Scientist: How does a binder grip a site where greasy side chains lie among charged ones, covering the former without stranding the latter away from water? The target is a DUF3240 domain-containing protein from Chromatiales: MTDVLLTLIARPDVEELVVDWLLGREELSGFTGEAAWGHSREHGRFNLVEQVTGRQRRAVFHLEIESDQAQSLIQAMRDELAGLGLRYWLVPVHDSGEIP

The starting minibinder is: SREKRIERLKRLVRGAAKIVADMARDRGQDDAADEIEAFAEAAVADADKADDFIDVLRQYYDDNEDDISEDDRNLILGLINLARKLKEAAEEQ

The two are predicted to dock like this:
Amino acid sequence: MTDVLLTLIARPDVEELVVDWLLGREELSGFTGEAAWGHSREHGRFNLVEQVTGRQRRAVFHLEIESDQAQSLIQAMRDELAGLGLRYWLVPVHDSGEIP
Amino acid sequence: SREKRIERLKRLVRGAAKIVADMARDRGQDDAADEIEAFAEAAVADADKADDFIDVLRQYYDDNEDDISEDDRNLILGLINLARKLKEAAEEQ
Repeated sequence: MTDVLLTLIARPDVEELVVDWLLGREELSGFTGEAAWGHSREHGRFNLVEQVTGRQRRAVFHLEIESDQAQSLIQAMRDELAGLGLRYWLVPVHDSGEIP
Repeated sequence: SREKRIERLKRLVRGAAKIVADMARDRGQDDAADEIEAFAEAAVADADKADDFIDVLRQYYDDNEDDISEDDRNLILGLINLARKLKEAAEEQ
């Protein structure tokens, strides 16, 4: 009935694999990607700058999808992308559109 | 469909195997990297070879687990899981 915003957070080295997976999903209309920084108590993958600042590089993806499809998409990610270190959350979308 | 799911699993196995092999190359382990990719291609071509690929991955995991990050260990376990899922999908009667 309503749309949700799905946000995915991924380690940078799996970014292209996630992009390829998303592009293979015909039900998706598109997604927006961005590079970001996150904080974590886990230090094992930090380079020297990240160890000093406490910030990790992350790939972030934003997808607007129908609420009915969200559970199915998340289950497909659990089935096919487990172990890749993905995090996600869903936010309800009050309104969205295009301004021609 | 089952056919589209199998094709996705094959792409995932190839892609994740390349990431794991690149980890090994970054550590100077070129022979291990080549083995991982060769066994991944064999498993994609013939799901009956998935157990051999899993054995290669487990050996790499066991030999290196103290020297790689928790995230990298989990990636190897995820690739093992993908190989199992590919085998299961191909064996469906």

Colleague: We can compare substitutions. All structures and effects on binding here are computed predictions, not measurements.

Scientist: Does Leu75Trp make this a weaker binder?

Colleague: Yes, far weaker in the prediction. Leu75, on binder helix 4, rests against target Leu84. With tryptophan no reliable binding arrangement emerges, perhaps because the ring is too bulky.

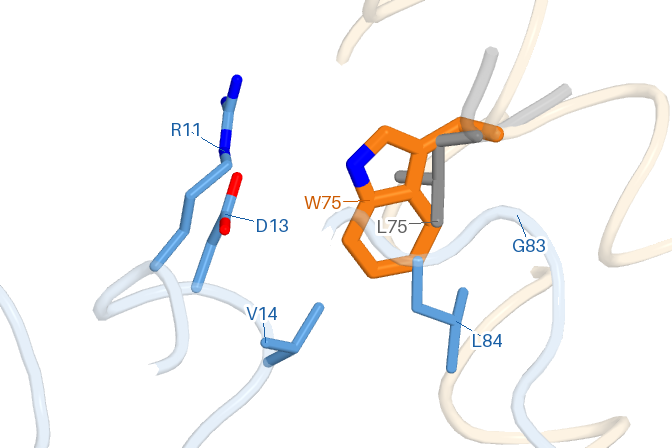
Leu75Trp, with the old side chain gray, the new one orange, and target Arg11, Asp13, Val14, Gly83 and Leu84 blue. Dashes in these pictures mark polar contacts in a single prediction; the text follows the consensus of the predictions, so the two can differ.

Scientist: Tell me if Leu75Ser compromises binding.

Colleague: Yes, predicted binding suffers. Serine hydrogen-bonds to target Arg11 and, backbone to backbone, to Gly83, but gives up Leu84. Binder Asp71 and Asp72 also lose their polar bonds to target Arg11. The new contacts apparently don't compensate.

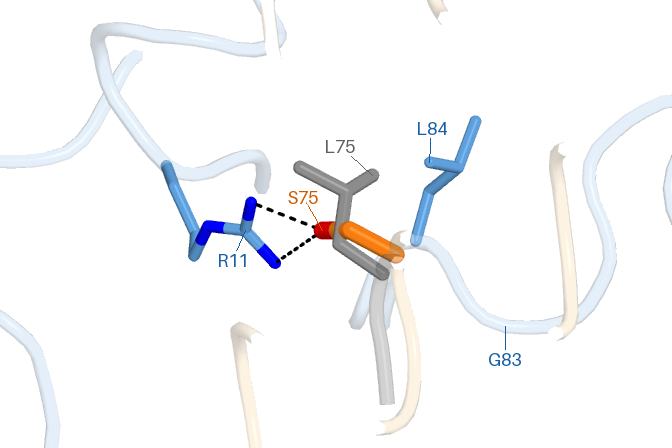
Leu75Ser with target Arg11, Gly83 and Leu84.

Scientist: Where does Leu9His with Leu75Tyr stand relative to the current lead, our starting design?

Colleague: Far behind, as modelled. Leu9, on binder helix 1, only grazes target Glu80, while Leu75 meets target Leu84. The variant has no dependable placement, and neither substitution can be blamed alone.

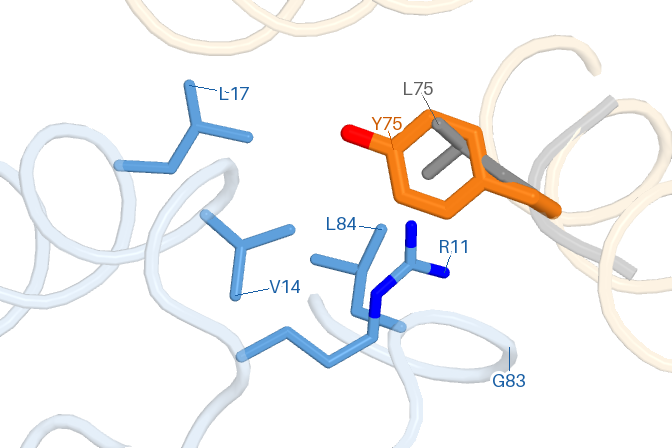
Leu75Tyr with target Arg11, Val14, Leu17, Gly83 and Leu84.

Scientist: Describe the predicted consequence of Leu75Glu.

Colleague: Decline, and a steep one. No convincing complex forms, plausibly because placing a charge against target Leu84 costs it favorable contact with water.

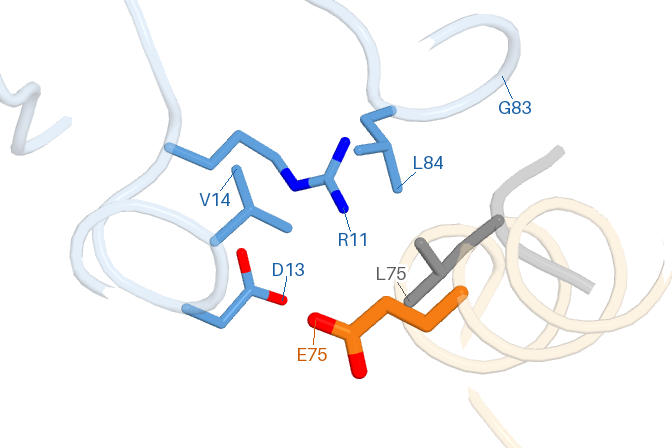
Leu75Glu with target Arg11, Asp13, Val14, Gly83 and Leu84.

Scientist: What happens to binding with Lys85His?

Colleague: It is expected to go down. Lys85, on binder helix 4, lies against target Asp79 and forms a salt bridge with it. Histidine instead hydrogen-bonds to that residue's backbone. This exchange alone doesn't establish the cause.

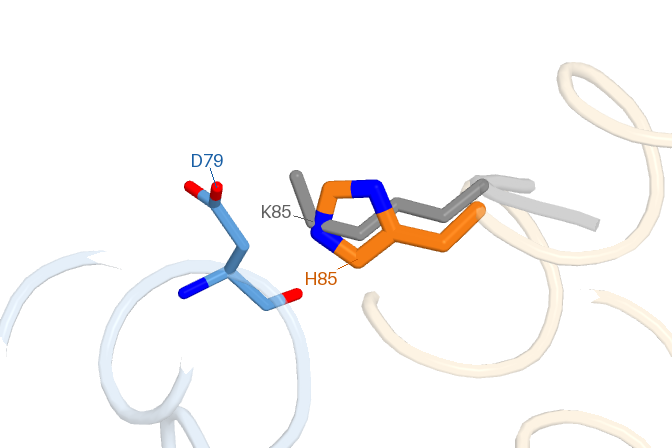
Lys85His with target Asp79.

Scientist: If the binder carried Ala21Ile, would binding get stronger?

Colleague: No, predicted binding stays about the same. Neither side chain at this helix 1 position keeps contact with the target.

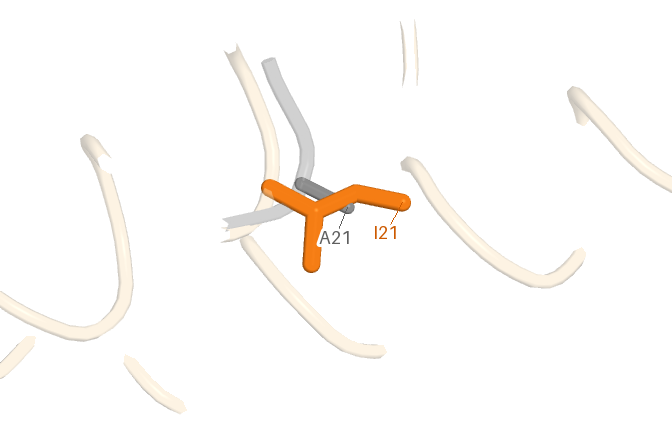
Ala21Ile, with no target residue near enough to draw.

Scientist: Does Leu75Gln weaken the binder?

Colleague: Yes, it is predicted to. Glutamine trades packing against target Leu84 for a hydrogen bond to target Arg11, which loses its bonds to binder Asp71 and Asp72. A polar contact again seems a poor replacement.

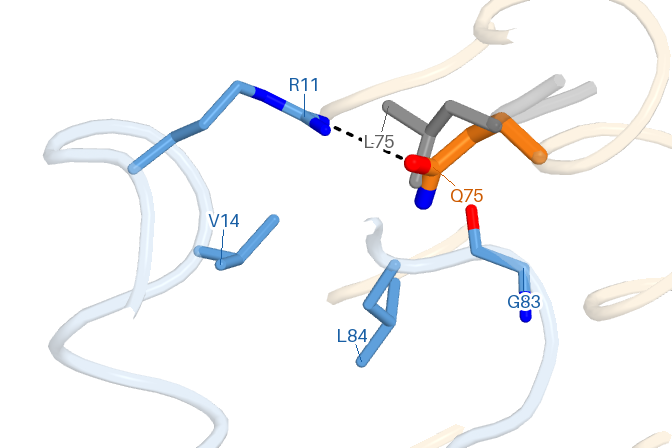
Leu75Gln with target Arg11, Val14, Gly83 and Leu84.

Scientist: Tell me if Ile19His with Leu75Thr compromises binding.

Colleague: Yes, severely, by the prediction. Ile19, on binder helix 1, normally covers target Asp13 and Val14. With two nonpolar contact residues made more polar, the binder can't be placed with confidence, though their effects can't be separated.

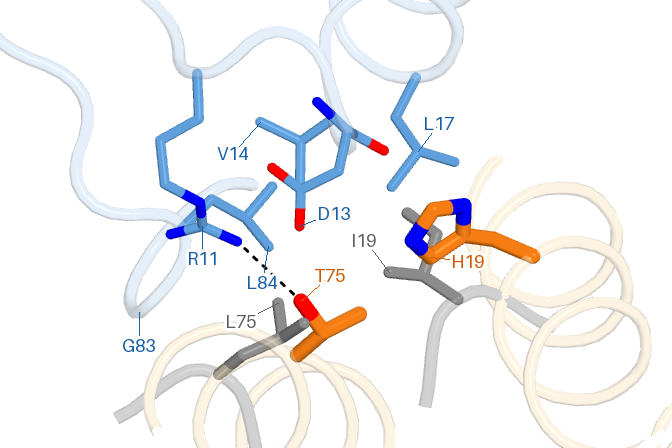
Ile19His and Leu75Thr with target Arg11, Asp13, Val14, Leu17, Gly83 and Leu84.

Scientist: Where does Leu12Glu with Glu70Val stand against the current lead?

Colleague: Far behind in computed binding, with no trustworthy arrangement. Binder Leu12, on helix 1, nestles among target Leu17, Trp21, Glu80 and Leu81, whereas binder Glu70, on helix 4, has no lasting partner. Charge in that largely greasy patch is a plausible cause, but it isn't isolated.

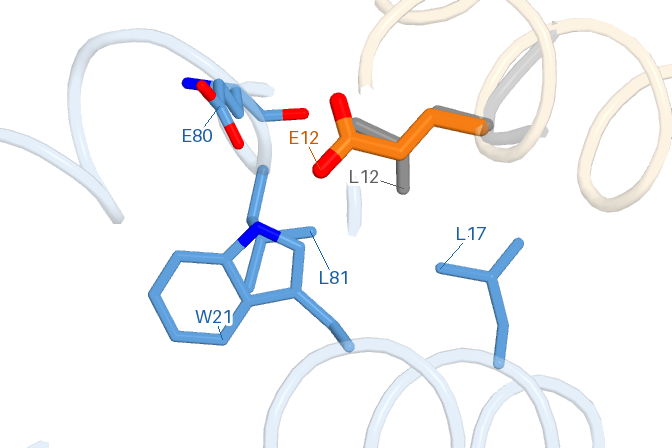
Leu12Glu laid onto the earlier design's pose, with target Leu17, Trp21, Glu80 and Leu81.

Scientist: Give me a verdict on Arg5Asn with Lys85His.

Colleague: Decline, predicted to be large. Binder Arg5, on helix 1, and Lys85 both pair with target Asp79, and replacing them leaves the complex uncertain. This is worse than Lys85His alone, suggesting Arg5 matters, at least alongside histidine.

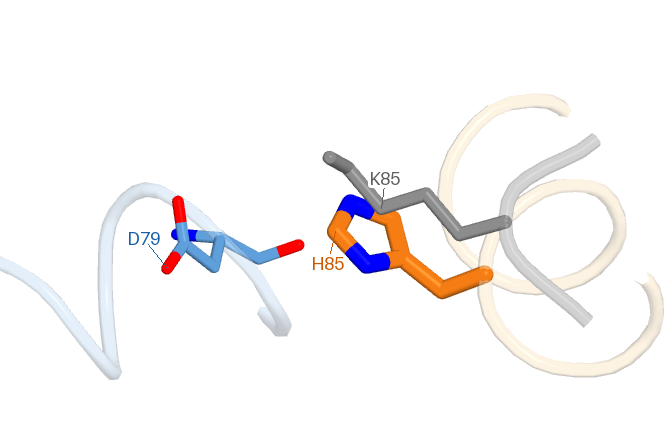
Lys85His with target Asp79.

Scientist: What happens with Ile19Leu and Asp72Trp together?

Colleague: Modelled binding stays put. Binder residue 19 moves from target Asp13 and Val14 to Leu17. On helix 4, residue 72 loses its salt bridge to target Arg11 but also sheds a like charge near Asp13, while binder Asp71 takes up the bridge. These changes may cancel.

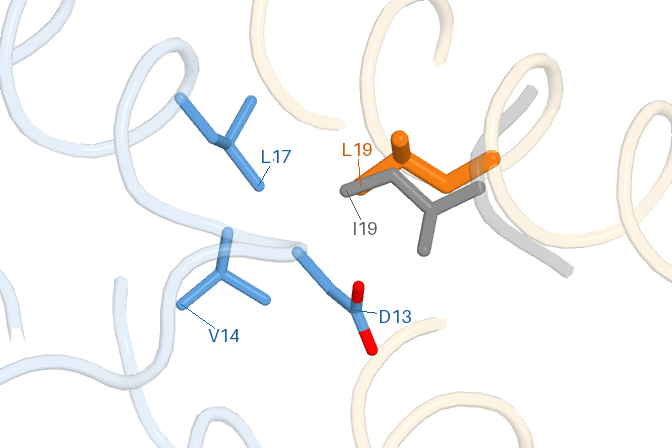
Ile19Leu with target Asp13, Val14 and Leu17.

Scientist: Would Lys4Ile strengthen binding?

Colleague: No, little change is expected. Binder helix 1 loses a salt bridge to target Glu26, which therefore seems dispensable.

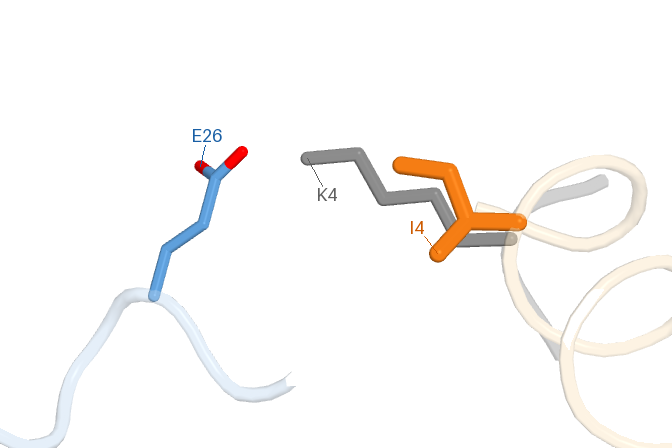
Lys4Ile with target Glu26.

Scientist: Does Leu75Val make a weaker binder?

Colleague: No, predicted binding is essentially unchanged. Valine still meets target Leu84 and adds a backbone hydrogen bond with Gly83. A modest aliphatic side chain seems to suit this spot.

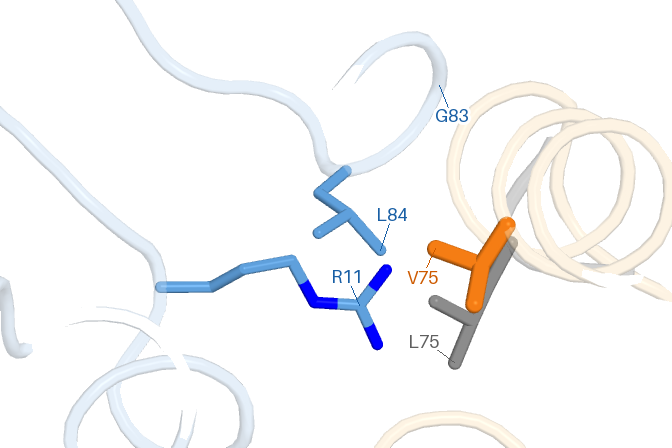
Leu75Val with target Arg11, Gly83 and Leu84.

Scientist: Tell me if Arg73Gln compromises binding.

Colleague: No, it is modelled as intact. Neither residue at this helix 4 position holds on to the target. Binder Leu75 slips off target Leu84 without evident cost, so that contact alone can't explain the preferences at 75.

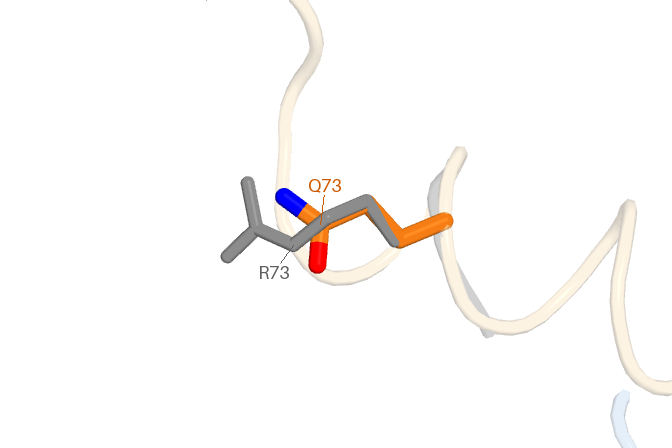
Arg73Gln, with no target residue near enough to draw.

Scientist: Where does Lys85Leu stand relative to the current lead?

Colleague: Ahead in the prediction, so it replaces the start as the current lead. Leucine gives up the salt bridge and only brushes target Asp79 and Glu80, while binder Asn81 gains a hydrogen bond to the Asp79 backbone. That may help, but the contacts don't clearly explain why leucine outdoes both lysine and histidine.

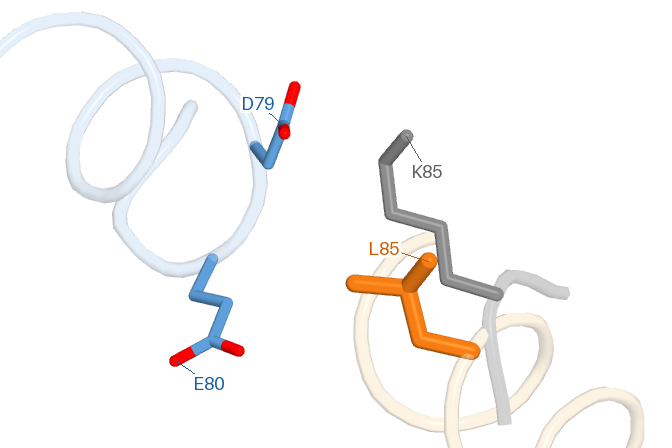
Lys85Leu with target Asp79 and Glu80.

Scientist: What is the predicted effect of adding Gln93Asn?

Colleague: None. This terminal loop position of the binder makes no persistent target contact either way, and the substitution isn't kept.

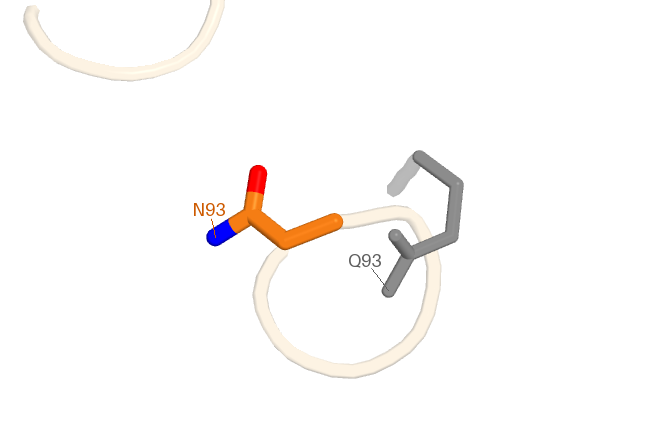
Gln93Asn, with no target residue near enough to draw.

Scientist: What happens to binding with Leu12Trp and Ala16Leu?

Colleague: It is predicted to rise, and both join the current lead. On binder helix 1, Leu12 lies against target Leu17 and Trp21. Tryptophan keeps Trp21, reaches Glu80 and hydrogen-bonds to Asp20. Binder Leu16 now covers target Leu17, which alanine hardly reaches. The larger pair may fill the patch better, though neither earns the credit alone.

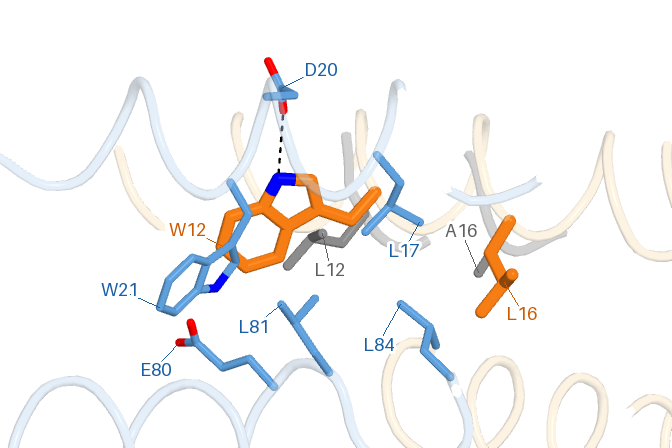
Leu12Trp and Ala16Leu with target Leu17, Asp20, Trp21, Glu80, Leu81 and Leu84.

Scientist: If that design carried Gly78Tyr, would binding get stronger?

Colleague: No, it is expected to weaken. Gly78, on binder helix 4, skims target Ala82 and Gly83. Tyrosine reaches target Leu81 and Leu84 and hydrogen-bonds to the Glu80 backbone, but the binder shifts. Its Arg5 and Trp12 lose target Glu80, and its Ile19 loses Val14. The ring presumably needs too much room.

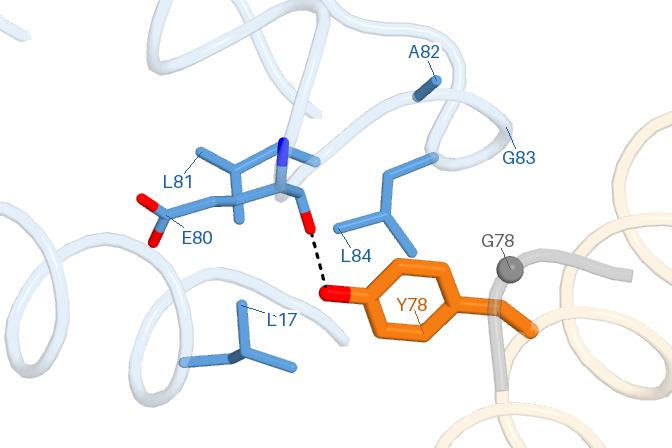
Gly78Tyr with target Leu17, Glu80, Leu81, Ala82, Gly83 and Leu84.

Scientist: Which design is best overall?

Colleague: The one carrying Leu12Trp, Ala16Leu and Lys85Leu, with a confidently modelled interface and predicted binding far better than the start: SREKRIERLKRWVRGLAKIVADMARDRGQDDAADEIEAFAEAAVADADKADDFIDVLRQYYDDNEDDISEDDRNLILGLINLARLLKEAAEEQ

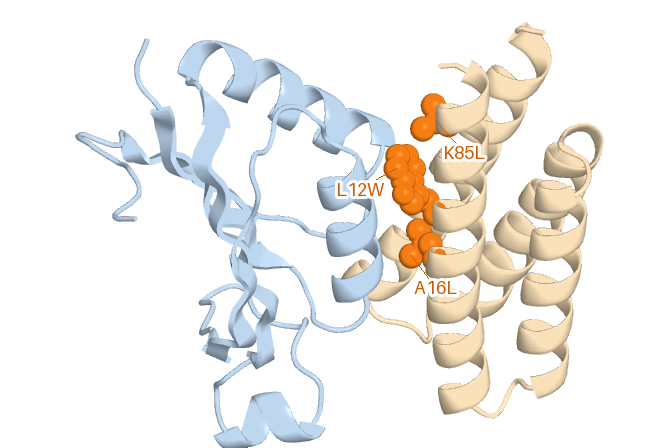
The final complex, with the target pale blue, the binder pale orange and side chains that differ from the start as orange spheres.

Scientist: So what does this target want from a binder?

Colleague: The predictions favor a nonpolar core with a polar rim. On binder helix 1, that means large hydrophobic residues, Trp12 and Leu16 together, over target Trp21 and Leu17, with aliphatic Ile19 against Val14. On helix 4, they favor leucine or valine at 75 near target Leu84, glycine over tyrosine at 78, and leucine at 85 beside target Glu80.

Around the rim, binder Arg5 and Arg11 pair with target Glu80 and Asp20, and the binder's acids at 70 to 72 meet target Arg45 and Arg11, though not every salt bridge seems necessary. The predictions argue against polar, charged or aromatic residues at 75, histidine at 85 and, less certainly, charge at 12. Substitutions away from the interface offer no predicted gain.